# A nanobody against an Actinomycetota Rieske protein

The nanobody covers a surface of this Rieske (2Fe-2S) protein made of strands, loops and a short helix, where charged side chains lie among exposed nonpolar ones.

Target sequence: MTWHDAGAVSQLESEGRVVTRVAGREIGVVRGPDGELHGIRNRCPHHGGPLCFGTVRERLVGNPGRYEPSGRLVLHCPWHGWEFDLASGVCVDEPTMRAAVYAVRIEDGRVFVDA

Starting nanobody: QVQLQESGGGLVQAGGSLTLSCAVSGLTSGILMVGWFRQAPGKEREFVAAITSNGVLTYYTDSVKGRFTISRDNAKNTVFLQMNSLKPEDTAVYYCAALTVTRDSSGYFQVKLDYWGQGTQVTVSS

Modelled complex:
């Protein structure tokens, strides 16, 4: 595995993600609301959708009218709405499905993924 | 506010080629992708092709792969759809659309497909 330049930190700040092709794979770096960075494969394991172009949401728990924050961030696949834990890549309601996750670091205004 | 204006449509014989253009203007920060959709008479609007704002990734619906090429000129904020080997079933109104992201007050990024052009007619005769 090798560190690859995935894009500019300024793009992460303005768009919340950078998505590129690294080592023959589409990989995204997705920024959470707290500023934490998450490397995740841009291929939803359900049907191959562009996962990293989805919305990051906090998963709510409870019943209608009494929902509360769970503290868990999910990435919502834009094709069929499947939710993946942003840190682990595990599908929330189908734990046998997961998107690969990657280590991320910043150097000199660029973001890198270990792929 | 993003503004999209298509051009390049017209009448062409089967087997011919057309290039569609989408001029992107206004507040262009926050655009993740620009893409093309089409709507034939009596049918629902369908995805055709898209390109990411940095130009690195492209996506195509299966029926156009190998015949259509999406590209962009970053200097002019223009996205192109080169349509080759056109077939009568490619006849439709073609719309340019932008997938955008905004950051809400809680720091979450919201992604929406909110901006559409007016459409340009492509007619392929046999």
């Amino acid at each position: 595995m090798t560190w690859h330049d995935a894009g500019a930190v300024s793009q992460l700040e303005s768009e919340g993600r950078v998505v590129t092709r690294v080592a023959g794979r589409e990989i995204g770096v997705v920024r959470g609301p707290d500023g934490e960075l998450h490397g995740i494969r841009n291929r939803c394991p359900h049907h191959g959708g562009p996962l990293c172009f989805g919305t990051v949401r906090e998963r709510l728990v409870g019943n209608p009218g009494r929902y509360e924050p769970s503290g868990r961030l999910v990435l919502h696949c834009p094709w069929h709405g499947w939710e993946f834990d942003l840190a682990s890549g595990v599908c929330v309601d189908e734990p046998t499905m997961r998107a690969a996750v990657y280590a991320v670091r910043i150097e000199d205004g660029r973001v890198f993924v270990d792929a | 506010q993003v503004q999209l204006q298509e051009s390049g449509g017209g009448l062409v014989q089967a087997g011919g080629s057309l290039t569609l253009s989408c001029a992107v203007s206004g507040l262009t920060s926050g655009i993740l992708m620009v893409g093309w959709f089409r709507q034939a008479p009596g049918k629902e609007r369908e995805f055709v092709a898209a390109i990411t704002s940095n130009g690195v990734l492209t996506y195509y619906t299966d029926s156009v792969k190998g015949r259509f090429t999406i590209s962009r000129d970053n200097a002019k904020n223009t996205v192109f759809l080169q349509m080759n080997s056109l077939k009568p079933e490619d006849t439709a109104v073609y719309y340019c659309a932008a997938l955008t992201v905004t950051r809400d007050s809680s720091g979450y990024f919201q992604v929406k497909l909110d901006y559409w052009g007016q459409g340009t007619q492509v007619t392929v005769s046999s």

Residues are numbered sequentially along each chain, not by an antibody scheme. At the outset, the binder's CDR1 meets target Glu15, Arg17 and Phe53, while CDR2 reaches Val19, Glu26 and Phe53. CDR3 spans the helix around Ser14, the Pro33 loop and the strand beginning at Thr55.

All structures and outcomes here are computed, so experiments could tell a different story. Each variant is built on, and compared with, the best design so far, called the template. Edits always refer to the binder.

## 1. S53A/Y59H

S53A/Y59H leaves the ranking about unchanged. Binder residue 53 has no stable contact as serine or alanine. In CDR2, His59 keeps the tyrosine's hydrogen bond to target Glu26 but loses the one to Asn42. New framework contact with target Trp79 may help compensate. The template stays.

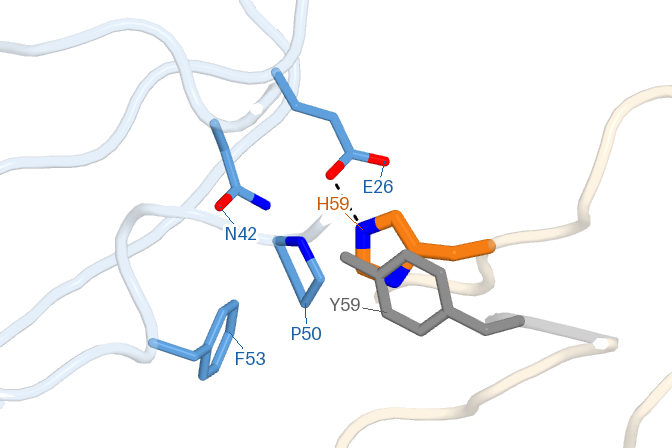
Y59H beside target Glu26, Asn42 and Phe53, with the old side chain gray, the new one orange and target residues blue. Each close-up shows one of several predicted models, with close polar atoms joined by dashes; the discussion ignores those that don't recur across predictions.

## 2. V111S

V111S is predicted to be harmless, with no gain. In CDR3, valine bonds to target Thr55 through its backbone. Serine keeps that link and adds hydrogen bonds to Thr55 and the Phe53 backbone, possibly offset by its smaller nonpolar surface. Valine remains.

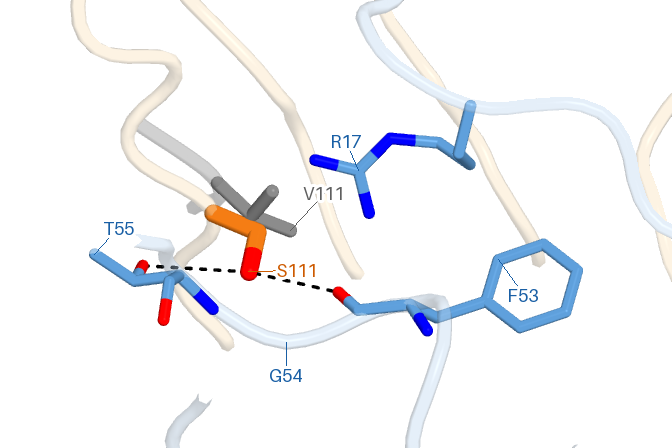
V111S with target Phe53, Gly54 and Thr55.

## 3. I31L/T52I

I31L/T52I ranks level with the template. Binder residue 31 only grazes target Glu15 either way, and Ile52 in CDR2 rests against target Phe53 as threonine does. With these contacts preserved, a tie is unsurprising, and neither edit is kept.

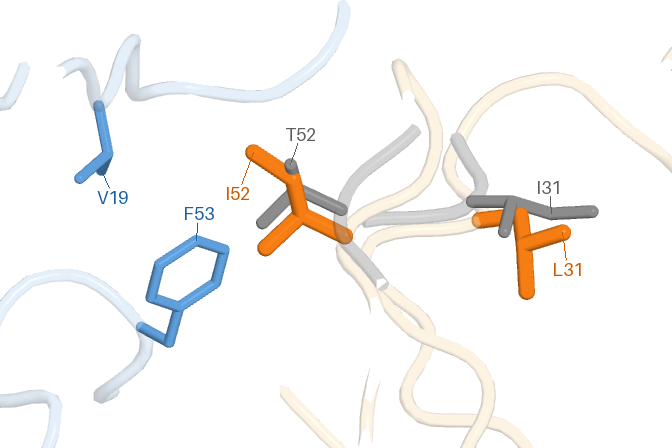
I31L/T52I, shown with target Val19 and Phe53.

## 4. V101L

V101L is predicted to impair binding. Either side chain at this CDR3 position touches target Glu15. Elsewhere, binder Leu32 loses target Arg17 and binder Tyr108 loses target Val56 and Arg57, while new contacts form with target Trp79. The longer leucine may shift how the nanobody sits.

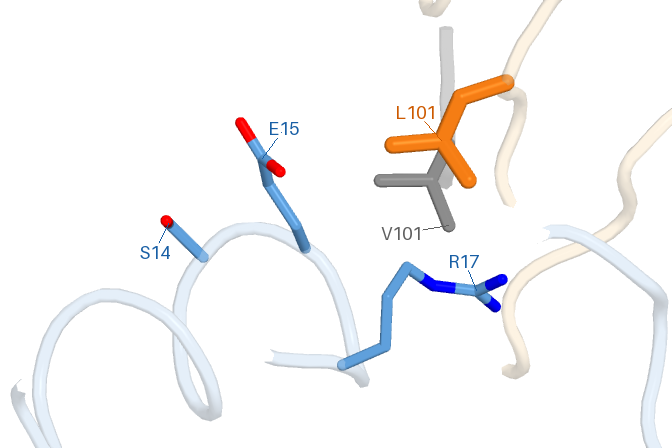
V101L near target Ser14, Glu15 and Arg17.

## 5. L32R

L32R ranks far lower. Leucine in CDR1 lies against target Glu15, Arg17 and Phe53, whereas the arginine variant cannot be placed reliably on the target. A long, positive side chain plausibly suits neither the aromatic ring nor the neighboring arginine, though no dependable structure shows this.

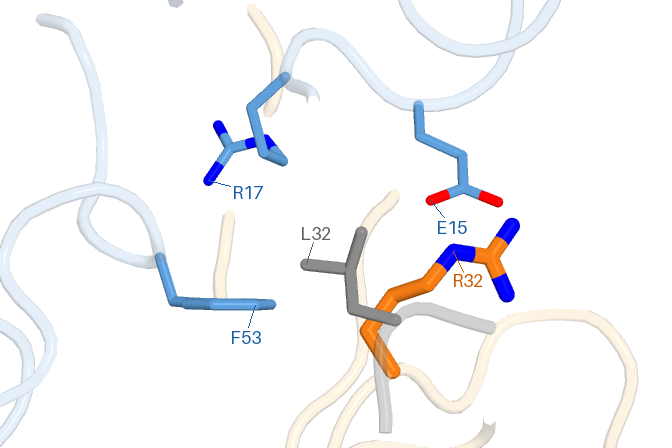
L32R and target Glu15, Arg17 and Phe53.

## 6. L57F

L57F is predicted to improve binding. Leucine in CDR2 touches target Val19, Arg21 and Glu26; phenylalanine retains these and adds Thr20. Its broad, flat ring probably covers the strands better, including the nonpolar stems of the charged residues. This variant becomes the template.

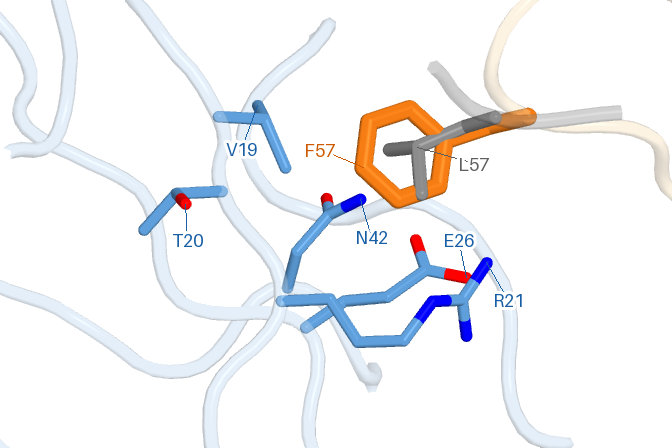
L57F with target Val19, Thr20, Arg21 and Glu26.

## 7. G107D/F109R

G107D/F109R ranks far worse. In CDR3, Asp107 loses the glycine's faint contact with target Gly32 and Pro33. Phe109 lies along target residues 13 to 16, whereas arginine only touches Ser14 and hydrogen-bonds to the Glu13 backbone. Losing the ring is a plausible cause, but the edits are not separated.

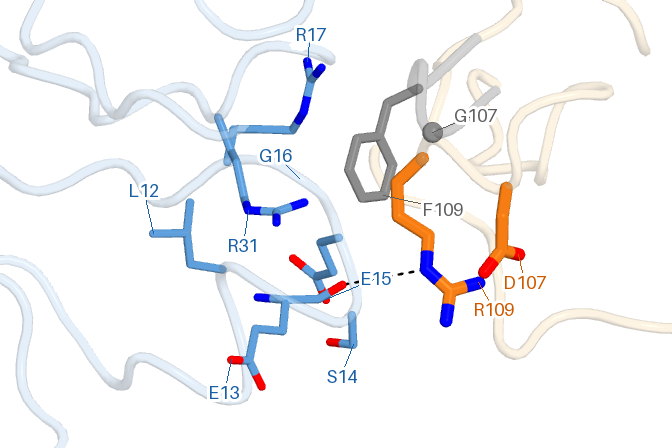
G107D/F109R beside target Glu13, Ser14, Glu15 and Gly16.

## 8. V111T/L113F

V111T/L113F ranks higher. Threonine preserves valine's contact with target Phe53 and Gly54 and its backbone link to Thr55, while adding hydrogen bonds to Thr55 and the Phe53 backbone. Binder residue 113 stays out of steady contact. Elsewhere, binder Leu99 reaches target Phe53, and binder Phe109 forms a backbone hydrogen bond with target Val56.

Threonine offers a hydroxyl in a valine-like shape, which could explain the gain, but an indirect effect of Phe113 remains possible. Both edits enter the template.

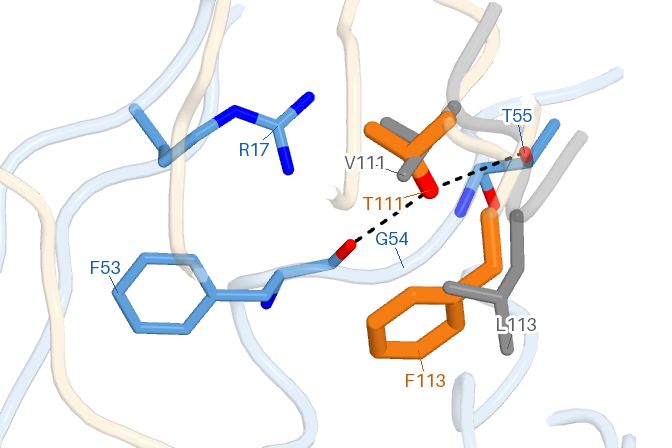
V111T/L113F, shown with target Phe53, Gly54 and Thr55.

## 9. F57L/R103N

F57L/R103N is predicted to be harmful. Leu57 keeps target Val19 and Glu26 but loses Thr20 and Arg21. In CDR3, Asn103 removes a positive charge near target Arg31 and makes no lasting contact. Any relief from repulsion seems too small to offset losing the ring.

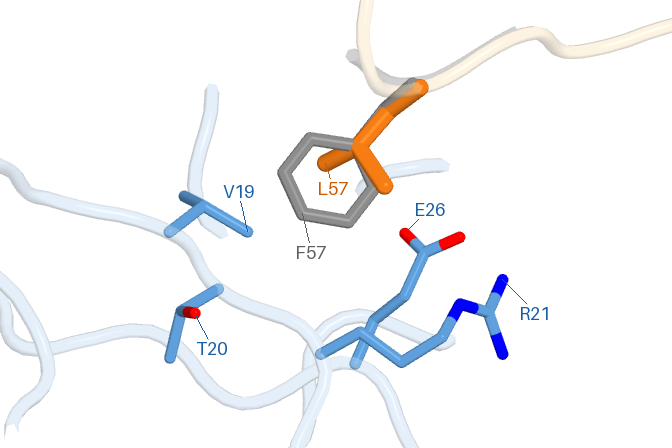
F57L against target Val19, Thr20, Arg21 and Glu26.

## 10. T111R

T111R is predicted to impair binding severely. Threonine fits closely against target Phe53, Gly54 and Thr55; with arginine, the modelled complex has no trustworthy arrangement. The side chain is probably too long for this spot, and nearby target Arg17 may repel it.

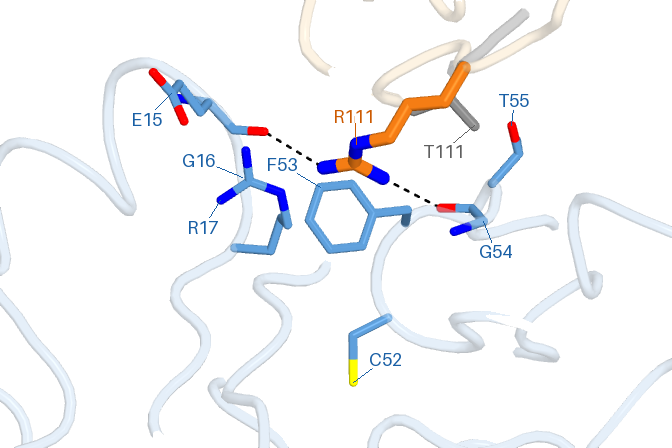
T111R among target Arg17, Phe53, Gly54 and Thr55.

## 11. F57L/T111I

F57L/T111I ranks far below the template. Leu57 again loses target Thr20 and Arg21. Ile111 touches target Arg17 but gives up all of threonine's hydrogen bonds, even the backbone link to Thr55. Contacts with target Trp79 also disappear, suggesting a wider disturbance to which both edits may contribute.

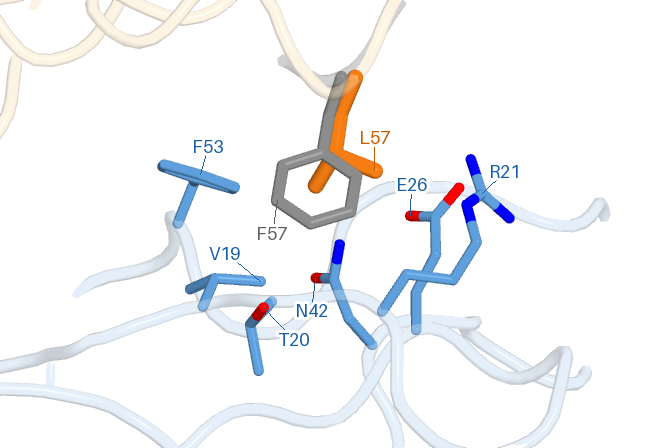
F57L with target Val19, Thr20, Arg21 and Glu26.

## 12. F57I/V101I

F57I/V101I is predicted to be very harmful. Of the target residues under the ring, Ile57 retains only Val19. Ile101 keeps target Glu15 and gains Arg17, which binder Leu32 loses. Poorer coverage at 57 and crowding at 101 would both fit the earlier variants.

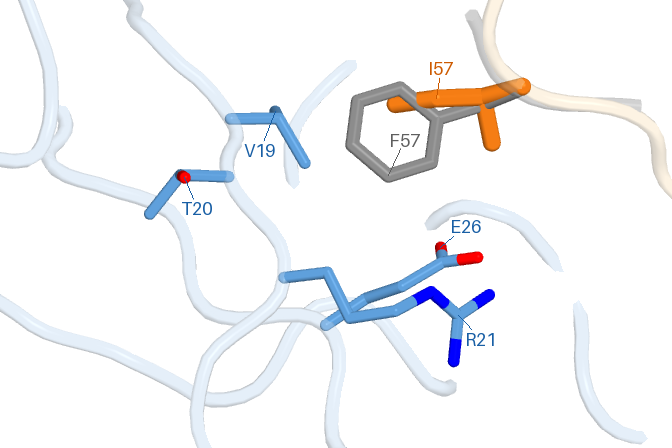
F57I near target Val19, Thr20, Arg21 and Glu26.

## 13. F109Y

F109Y makes little difference to the ranking. Tyrosine keeps a ring against target Glu15 and Gly16 and adds hydrogen bonds to Arg31 and the Glu13 backbone. It loses the Ser14 contact and the backbone bond to Val56, so the exchange may roughly balance. Phenylalanine stays.

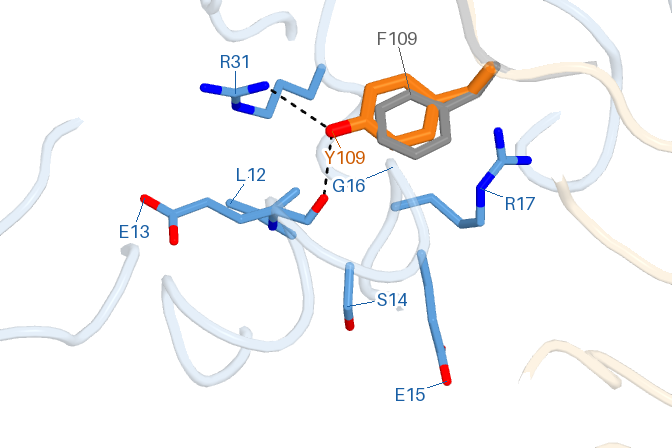
F109Y alongside target Glu13, Glu15, Gly16 and Arg31.

## 14. T111N

T111N ranks lower. Asparagine still hydrogen-bonds to target Thr55 and to the backbone of Phe53 and now Gly54, but it lacks threonine's snug packing there. Binder Phe109 also loses its bond to target Val56. Polarity apparently needs the right shape to go with it.

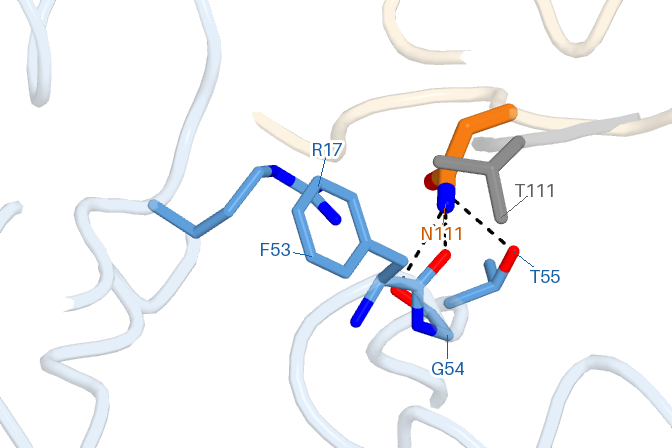
T111N beside target Phe53, Gly54 and Thr55.

## 15. L32Y/T111V

L32Y/T111V is predicted to impair binding greatly. Tyr32 keeps target Glu15 but loses Arg17 and Phe53. Val111 retains its packing and backbone link to target Thr55, without the hydroxyl's bonds. Since earlier templates tolerate valine, the bulky tyrosine is a likely contributor, although it is not tested alone.

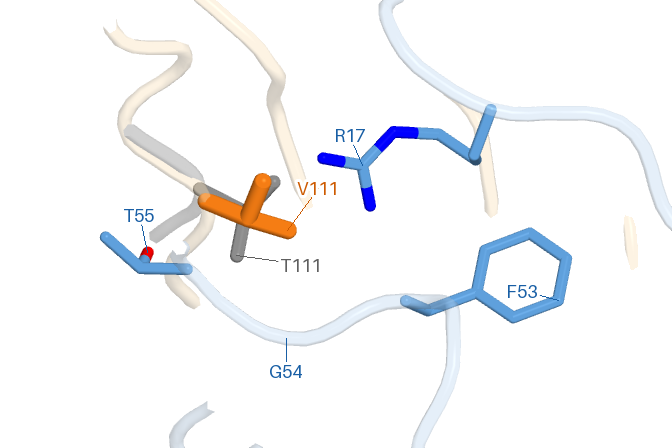
T111V with target Phe53, Gly54 and Thr55.

## 16. F57R/R103H

F57R/R103H ranks worse. Arg57 in the binder forms a salt bridge with target Glu26 and hydrogen-bonds to the Val19 backbone, but loses Arg21. His103 only brushes target Arg31. The new polar bonds may not repay the lost aromatic surface, though the histidine could also matter.

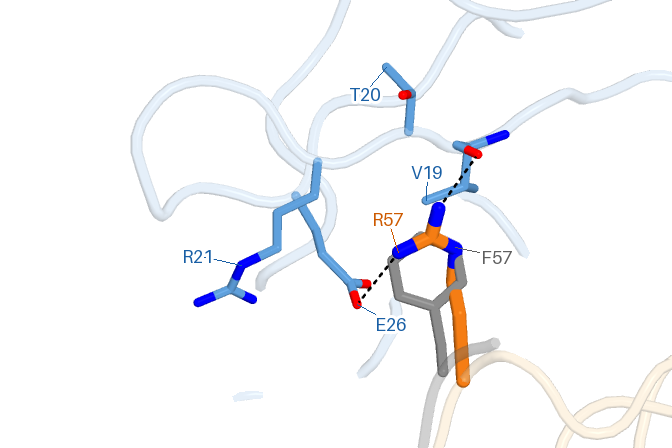
F57R facing target Val19, Thr20, Arg21 and Glu26.

## 17. Y59M/Y108R

Y59M/Y108R ranks much lower. Met59 still touches target Pro50 and Trp79 but loses the tyrosine's hydrogen bonds to Glu26 and Asn42. In CDR3, Arg108 keeps only target Pro33, abandoning Val56, Arg57, Glu58 and Leu73. Both edits strip away contacts, and their shares of the drop are unknown.

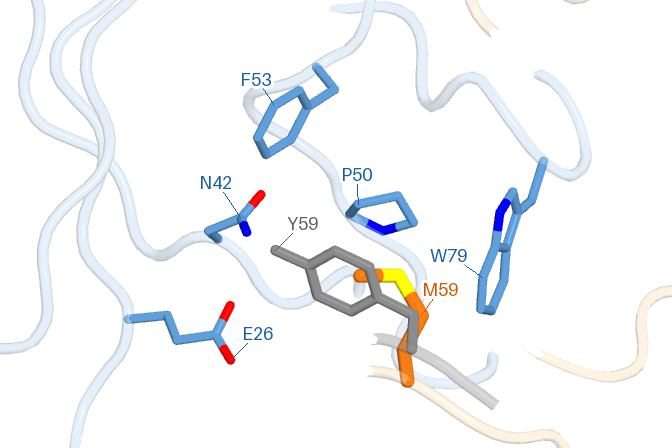
Y59M with target Glu26, Asn42, Pro50 and Trp79.

## 18. G107E

G107E is predicted to be harmless but no more. Glutamate turns glycine's slight brush with target Pro33 into fuller contact, and binder Arg103 gains a salt bridge with target Glu13. Binder Leu99 loses target Phe53, perhaps cancelling these gains. The template stands.

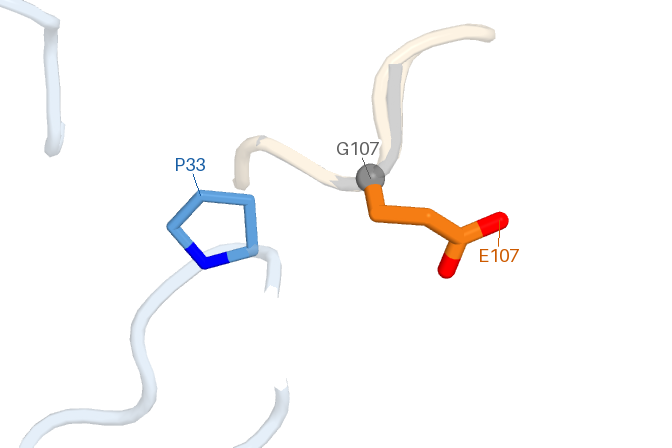
G107E next to target Pro33.

## What this target wants

The best design is variant 8, carrying L57F/V111T/L113F. It ranks far above the starting nanobody, and its interface is predicted with confidence.

Final nanobody: QVQLQESGGGLVQAGGSLTLSCAVSGLTSGILMVGWFRQAPGKEREFVAAITSNGVFTYYTDSVKGRFTISRDNAKNTVFLQMNSLKPEDTAVYYCAALTVTRDSSGYFQTKFDYWGQGTQVTVSS

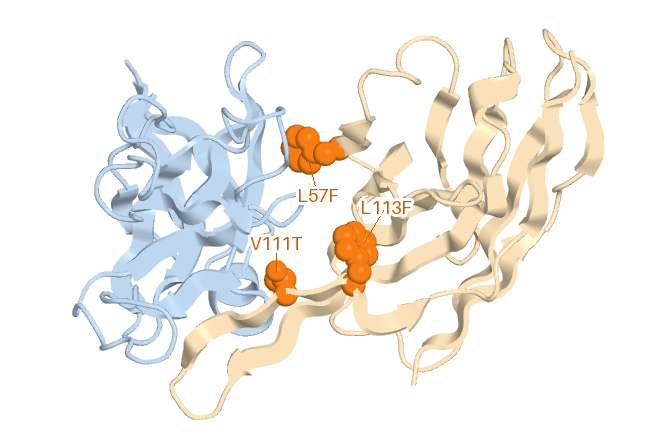
The final complex, with the target pale blue, the binder pale orange and the side chains that differ from the start as orange spheres.

The predictions favor phenylalanine at binder position 57, spread over target Val19 to Arg21 and Glu26. At 111 they favor a compact side chain against target Phe53 to Thr55, with threonine best among those tried, though its gain comes together with Phe113. Leucine at 32, beside target Arg17 and Phe53, and valine at 101, against target Glu15, are worth preserving.

Other binder rings also appear to carry the interface, on less direct evidence: Tyr59 bonds to target Glu26 and Asn42, Tyr108 covers the patch around target Val56 and Leu73, and either phenylalanine or tyrosine at 109 lies along the helix.

The predictions argue against arginine at 32 or 111, larger residues at 101 or 111, and trading rings for aliphatic or charged side chains. Extra hydrogen bonds and salt bridges often bring no predicted gain; this surface seems to reward them only when close packing is preserved.